# A Three-Helix Minibinder on a Mixed Greasy and Charged Surface

Some protein surfaces pose two chemical problems at once. The site studied here is built mostly from helices, and it sets methionine, leucine, isoleucine and phenylalanine among glutamates and lysines. A binder must bury greasy side chains against the first group while placing suitable charges beside the second, and a residue that serves one need can offend the other.

The target was an antiterminator Q family protein from *Gilliamella*; proteins of this type help RNA polymerase read through terminators. The structures and outcomes below were all computed, none measured: each effect comes from comparing predicted interfaces. Whether any of these designs binds in reality is unknown.

Target sequence: MQLDKYCYLEVDEPKEEIKQITRVRFEADYDITDVLTRWGNWARKEAYLQRKSFTLFKSEFKDKELLNNDDGITIDSVIAELGKMKSKKAKNEYQILKLYYFGKVNMVDNNLMIMPQSLRSIAKMMNIGATEVRAIKNSAESCIVGMLSMLTMLTGKELELLKNINLLK

Starting minibinder, 84 residues: DDELARIEAALDALEEEIDDADTVEDLVVLIRQLRKLLKKIKKRAEAVDSSDSSSSSSRRVEPLLRRAAIHLGAAYFRLQRAAD

Predicted complex (target, then binder):
């Protein structure tokens, strides 16, 4: 069953509502890792522009890998909601998504660069196993898919990126 | 407005409970509560539009609606994963 408007609209019979809730399934027909990679690229570009001193970093971005600002803002707002959650699980999910797709600030040859981190590097930084890092990353990605799907259902507006999914390479 | 503040507080609490939930049974209960809260937010949003009275109320309702929708989507995904 695809996600439909019943996911947020009521059914007054409690037993029927429980059946609806447990039957909800949605599938992304897109690769969430591609979406989040593009978000990371967009977010780094925005960070570099705010500093205005890092013209070297602009050459890292190719036109066909850039989100438009509306898509970037939408995805960023969804990730921000994950980052506001207070459980250790959610904090780890947010931190791993940020480190993997956005990165951390490093000094390279006297230049500040934001560098995405490998799963091994994240495991070392967070003092948890690499298998656990991957599991948390997968959980975080699934949460983002759910958040984006429901937001699309509510607003009726799909990301522009997804309208041209066949052109993503 | 006291109603919006109560809605916001309820949403804050639900987000934390869903965040900590591990079982299908717990997630189903919390999703039902979140769906009810979303319904209240949508009803309030419709009332604000009808009144034509305050951009301040409109500024508070739309973010709550987005938050509730976003977290409902996350909760459904967690439920799906827990059931598998």

In the starting model, the binder's second and third helices made most of the contacts. On the third, L72, A74, Y76 and F77 met a greasy region of the target that included F26, M147 and M150. Charged pairs lay around it: binder R32 and R35 with target E17, and binder R78 with target E93. Each mutant below was compared with the parent, meaning the best design so far.

## 1. L72W

Under L72W, the predicted affinity of this binder moved sharply downward, and the parent was kept. L72, on the third helix, had packed against the target's C7 and M150. The model found no reliable placement for the tryptophan, so its new contacts cannot be described. Tryptophan is greasy too, but much larger than leucine, and the likely inference is that this spot lacked room for it.

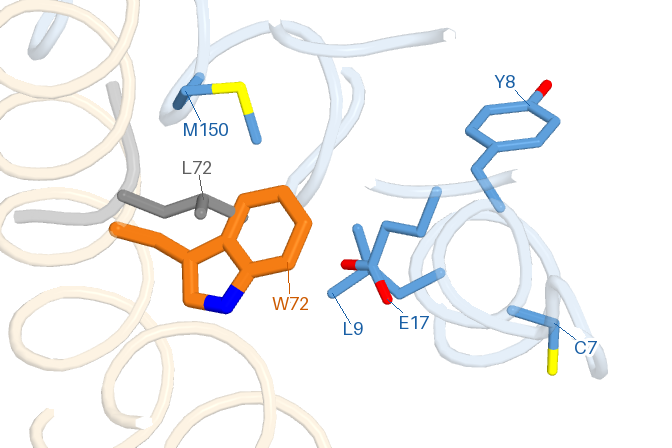
L72W, with the old side chain in gray, the new one in orange and target residues, including C7 and M150, in blue. Throughout, dashed lines are the polar contacts of just the one model drawn; the text counts only contacts that most of the models share.

## 2. Y76R

Looking at Y76R, the predicted binding verdict was unfavorable, and the parent stayed. Y76 sat on the third helix against the target's I21, V24, F26 and M150, a largely greasy set of neighbors. The arginine had no dependable modelled position. An aromatic ring suits such company, whereas a charged side chain probably paid a price for being placed there.

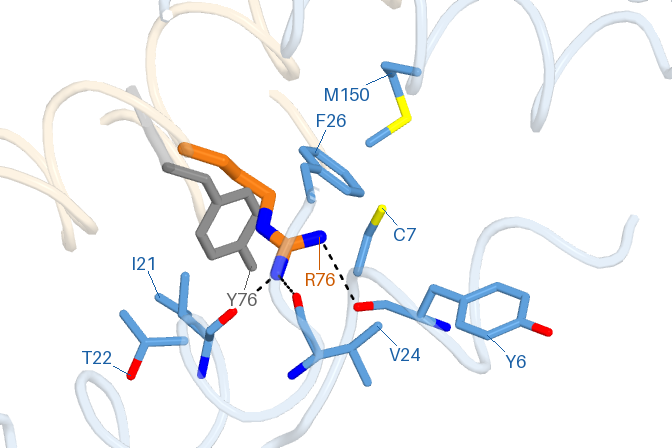
Y76R beside target residues I21, V24, F26 and M150.

## 3. R78F

The predicted change in binding for R78F was none to speak of, so the parent was retained. R78, on the third helix, had formed a salt bridge with target E93 while lying near the like-charged K89. The phenylalanine packed against target L82 and M85 instead.

The whole pose also shifted. Binder D22 and E62 gained salt bridges with target K86 and K157, and K42 gained a hydrogen bond to the backbone of L154, while D19 lost its contacts with M85 and S87. One plausible reading is that greasy contact made up for the lost charge pair, but the shift prevents a clean accounting.

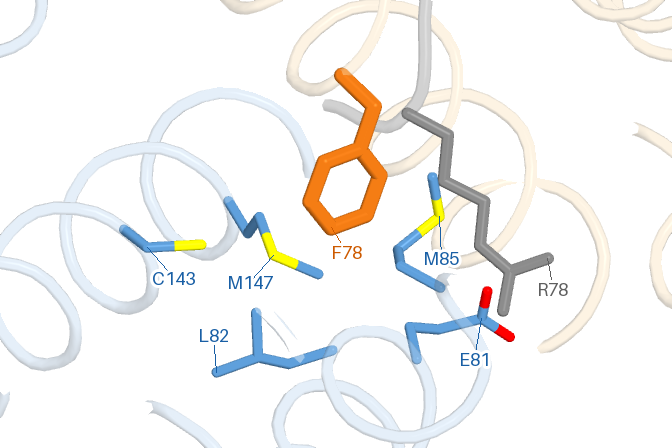
R78F, with the old binder laid onto the new pose, near target residues L82 and M85.

## 4. I31V

Under I31V, the affinity was predicted to move downward, and the parent was kept. I31, on the second helix, packed against target I21, and so did the valine. Elsewhere the mutant even gained contacts, from binder A69 to M150 and from D84 to R25. The contact list therefore does not explain the loss. Valine is smaller than isoleucine, so it may simply have covered less greasy surface.

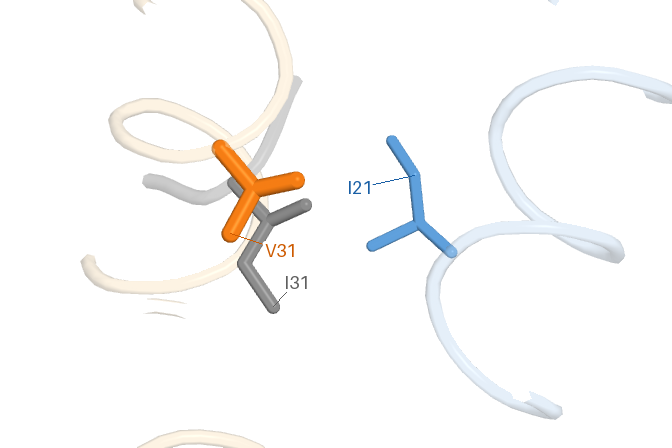
I31V against target residue I21.

## 5. G73F

Looking at G73F, the predicted verdict was strongly unfavorable, and the parent stayed. G73, on the third helix, has no side chain and lay only lightly against the target's F26, G146, M147 and M150. The phenylalanine could not be placed with confidence. The target was already close to this glycine, so a large ring was probably too bulky here, however greasy its surroundings.

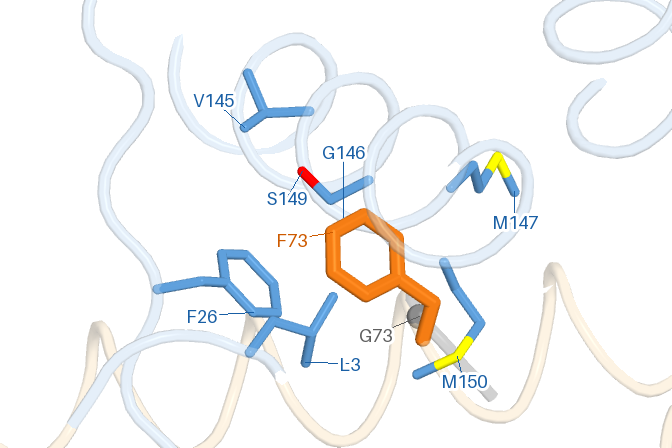
G73F, laid onto the earlier design's pose, near target residues F26, G146, M147 and M150.

## 6. A74L

The predicted change in binding for A74L was a large increase, and the mutant became the new parent. A74, on the third helix, had touched only target M147. The leucine kept that contact and added M85 and C143. Nearby, binder I70 gained contact with L151, and R35 and Y76 both reached Y6, although Y76 lost M150. The larger greasy side chain probably filled space that alanine had left open.

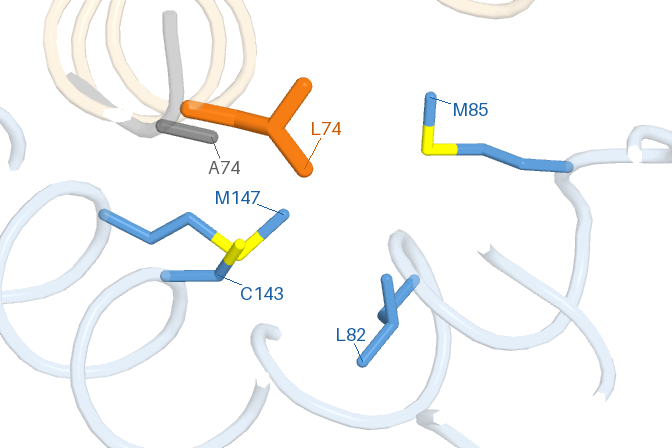
A74L among target residues M85, C143 and M147.

## 7. R67E

Under R67E, the predicted affinity moved sharply downward, leaving the A74L parent in place. R67, on the third helix, had lain lightly against target E81. The glutamate kept no lasting contact with the target. Changes farther away were mixed: binder Y76 regained M150, but R35 lost its contacts with Y6, and L38 lost C7. A likely contributor was charge, since the edit put a negative side chain where a positive one had faced a glutamate.

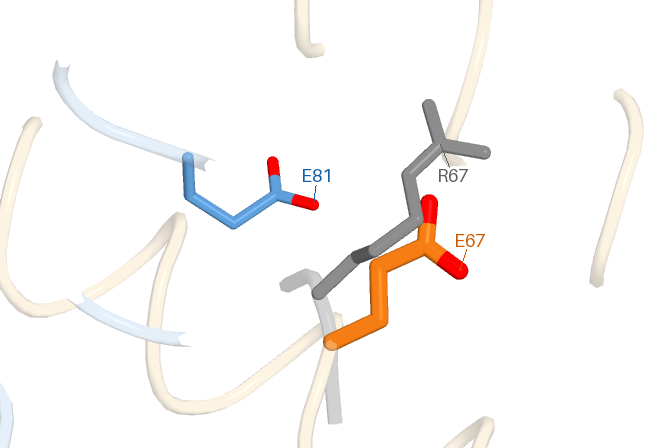
R67E near target residue E81.

## 8. R66E

Looking at R66E, the predicted verdict was favorable, and the mutant became the parent, now carrying A74L+R66E. R66, one position before R67 on the third helix, had hydrogen-bonded to target S77 and packed against L151. The glutamate gave up S77, kept L151 and formed a salt bridge with target K157.

Other contacts moved as well: binder L38 and L65 gained L154 and T155, while R35 and L38 lost C7. The simplest inference is that a negative side chain suited the neighboring lysine. The same substitution had failed next door, where the target's nearby charge was negative.

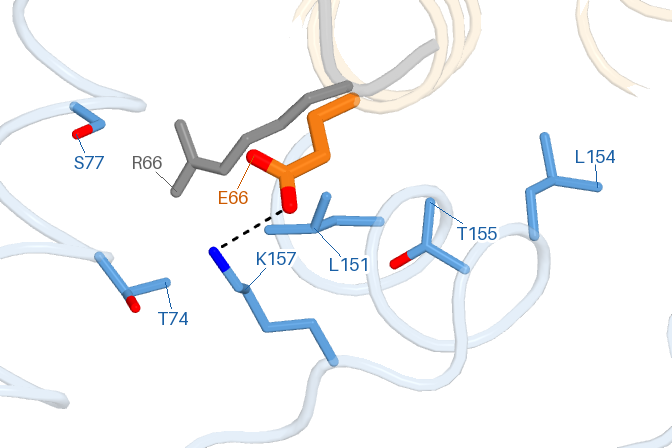
R66E near target residues S77, L151 and K157.

## 9. V28I

The predicted change in binding for V28I was essentially none, and the parent was retained. V28, on the second helix, packed against target I18, and the isoleucine did the same. The extra bulk brought no new listed contact, which fits the flat result.

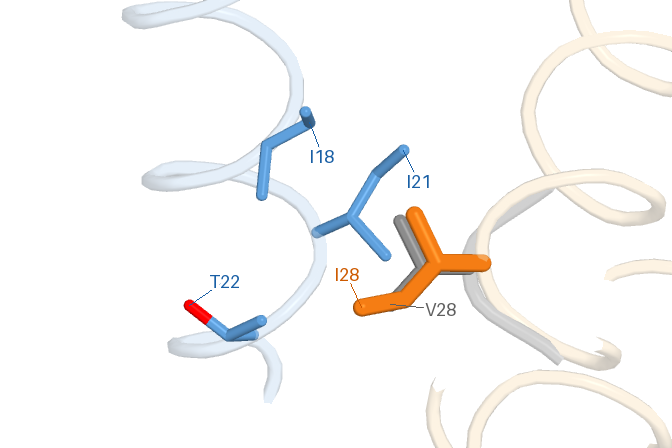
V28I against target residue I18.

## 10. H71R

Under H71R, the predicted affinity moved sharply downward, and the parent stayed. H71, on the third helix, had hydrogen-bonded to target E81 and packed against both E81 and M85. The arginine formed a salt bridge with E81 and a hydrogen bond to its backbone, but lost M85. Binder R78 also lost its packing on K89. Opposite charges alone evidently did not secure a good prediction; the lost M85 contact may have mattered, though the contacts do not fully account for so large a drop.

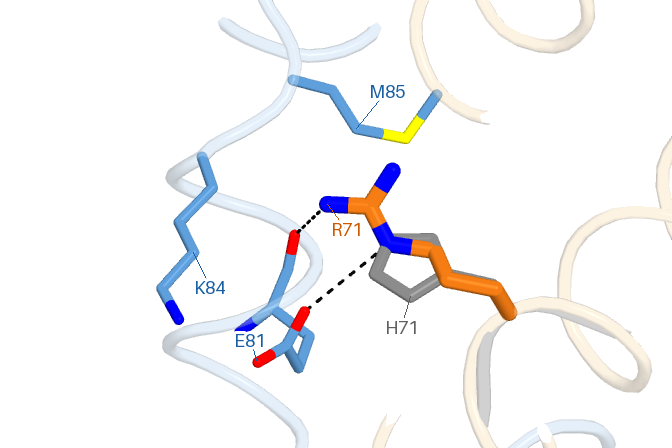
H71R beside target residues E81 and M85.

## 11. A69K

Looking at A69K, the predicted verdict was strongly unfavorable, and the parent was kept. A69, on the third helix, had packed against target L154. The lysine had no trustworthy modelled position. It is both longer than alanine and charged, so it was probably a poor match for a small site beside a leucine.

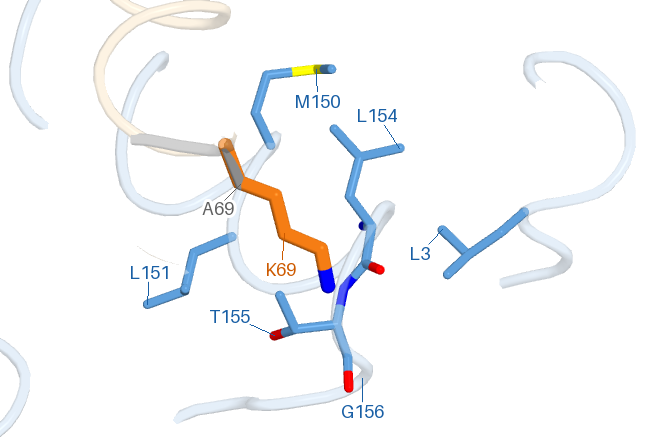
A69K, laid onto the earlier design's pose, near target residues L151 and L154.

## 12. H71Y

The predicted change in binding for H71Y was a decrease, and the parent stayed. The tyrosine kept the histidine's hydrogen bond to target E81 and its packing there, but, like the arginine tried earlier, lost M85. Binder E15 picked up M85, while I70 lost L151 and Y76 lost M150. Keeping the E81 contact was again not enough, and the weaker greasy packing may be part of the reason.

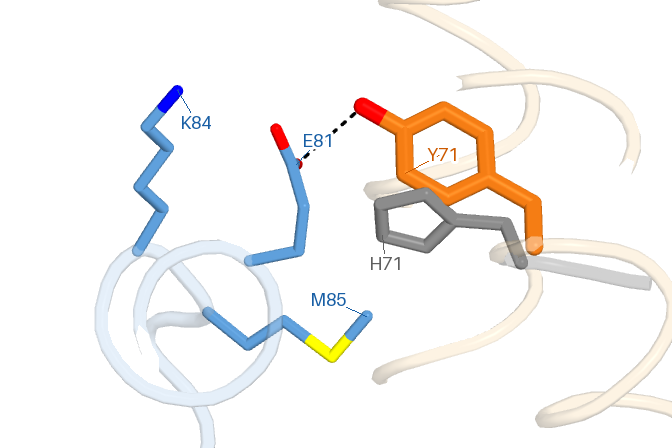
H71Y beside target residues E81 and M85.

## 13. H71Y+L74A

Under H71Y+L74A, the predicted affinity moved sharply downward, and the parent was retained. Y71 now only grazed target E81, and A74 kept M147 but lost M85 and C143. H71Y alone had been predicted to cost less, so shrinking L74 appeared to add harm in that setting. This agrees with the gain seen when leucine first replaced alanine at position 74.

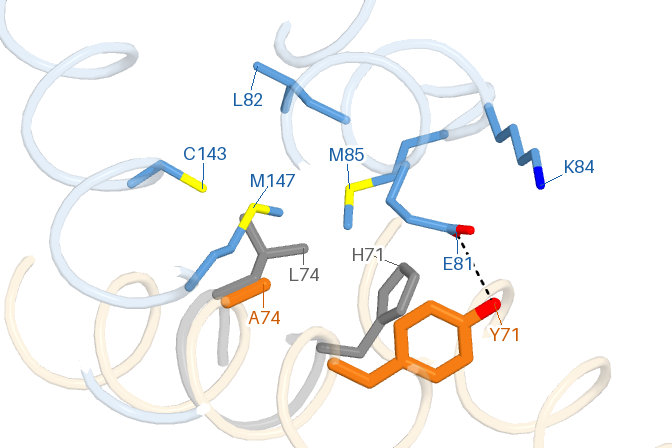
H71Y+L74A near target residues E81, M85, C143 and M147.

## 14. R78Y

Looking at R78Y, the predicted verdict was neutral, and the parent stayed. R78 had packed on target K89 and formed a salt bridge with E93. The tyrosine made only faint contact with A90, E93 and C143, while binder R81 gained packing on K89. As with phenylalanine earlier, losing the salt bridge carried no clear predicted penalty, so that charge pair probably contributed little overall.

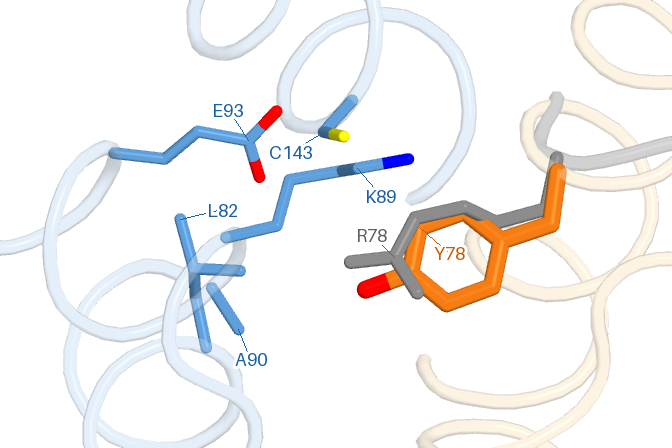
R78Y near target residues K89, A90, E93 and C143.

## 15. I70R+R78Q

The predicted change in binding for I70R+R78Q was a large decrease, and the parent was kept. I70, on the third helix, had packed against target V78, E81, M147 and L151. The arginine kept V78 and gained a salt bridge with E81, but lost M147 and L151. Q78 gave up the salt bridge with E93 and only brushed M85.

The edits were made together, so neither can be assigned the loss. Position 78 had tolerated two other substitutions, which casts some suspicion on I70R, but glutamine was never tested there alone.

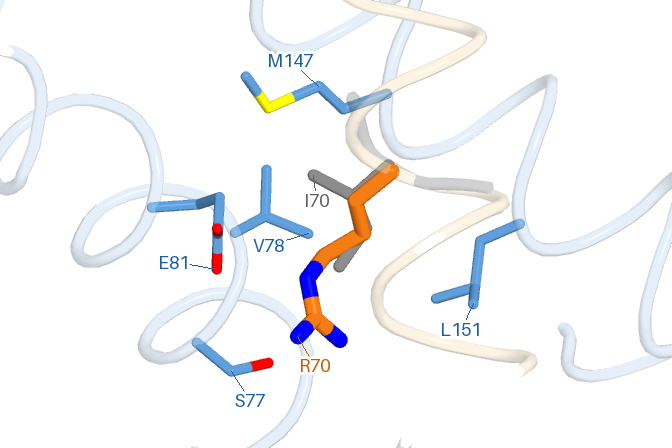
The I70R edit near target residues V78, E81, M147 and L151.

## 16. R81N+A83M

Under R81N+A83M, the predicted affinity moved upward, and the mutant became the parent. R81, on the third helix, had hydrogen-bonded to target S139, which N81 barely met. A83, near the end of the same helix, had no steady target contact, whereas M83 packed against T22. The new methionine contact is a plausible source of the gain, but the pair was never separated.

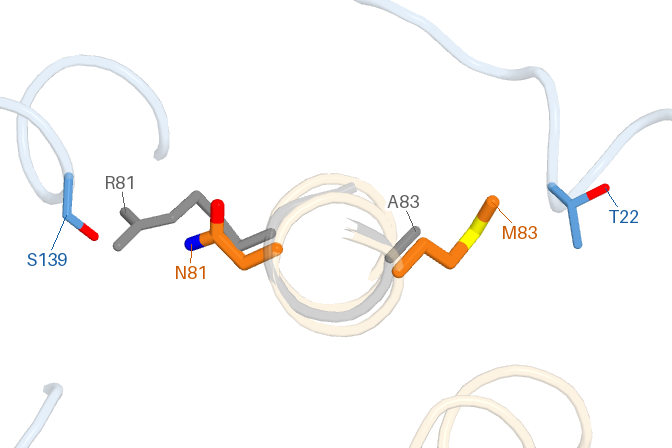
R81N+A83M near target residues S139 and T22.

## 17. K42R

Looking at K42R, the predicted verdict was neutral, and the parent stayed. K42, on the second helix, had hydrogen-bonded to the backbone of target L154, which the arginine only lightly touched. The positive charge was preserved, and losing this one bond made no clear difference to the prediction.

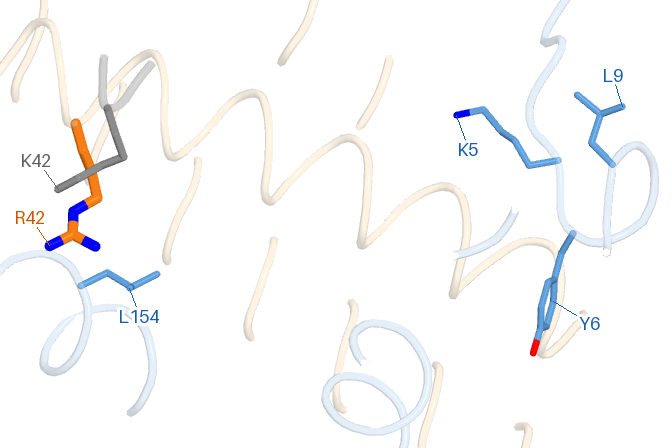
K42R near target residue L154.

## The final design

The best design carried A74L+R66E+R81N+A83M, and its binding was predicted to be far better than that of the start.

Final sequence: DDELARIEAALDALEEEIDDADTVEDLVVLIRQLRKLLKKIKKRAEAVDSSDSSSSSSRRVEPLLERAAIHLGLAYFRLQNAMD

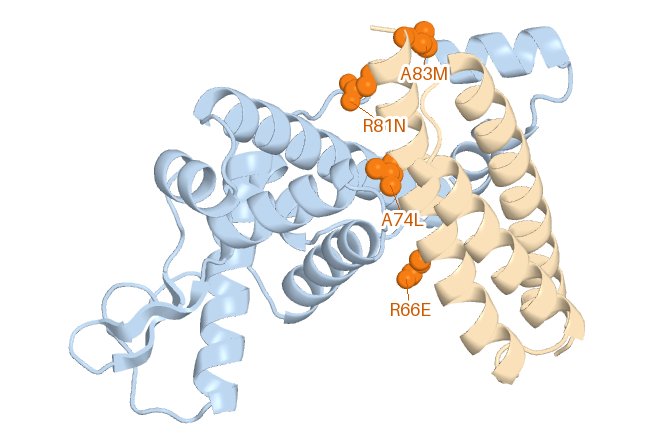
The whole complex, with the target in pale blue, the binder in pale orange and the changed side chains as orange spheres.

## What this target wants from a binder

The predictions favor a third helix with a greasy face of carefully chosen sizes. Position 74 wants leucine rather than alanine, to meet M147 and C143. Position 72 favors leucine over tryptophan, and position 76 favors tyrosine over arginine beside I21, V24, F26 and M150. Positions 69 and 73 appear to need small residues: lysine at the first and phenylalanine at the second were both predicted to be costly. I70 is best left greasy, though the evidence against arginine comes from a paired edit. On the second helix, isoleucine is preferred over valine at position 31, while position 28 accepts either.

Charge has to be matched locally. A negative side chain at position 66 suits target K157, but at position 67, near target E81, the predictions favor arginine over glutamate. At position 71, histidine outperformed both arginine and tyrosine, even though each still bonded to E81, so a polar contact there should not come at the expense of packing on M85.

Some positions leave more freedom. Position 78 tolerated aromatic residues, and position 42 accepted either lysine or arginine. Methionine at position 83 is promising for its contact with T22, but it was tested only alongside R81N. Above all, the predictions warn against placing charge or excess bulk in the greasy center, and against assuming that a new salt bridge will repay lost packing.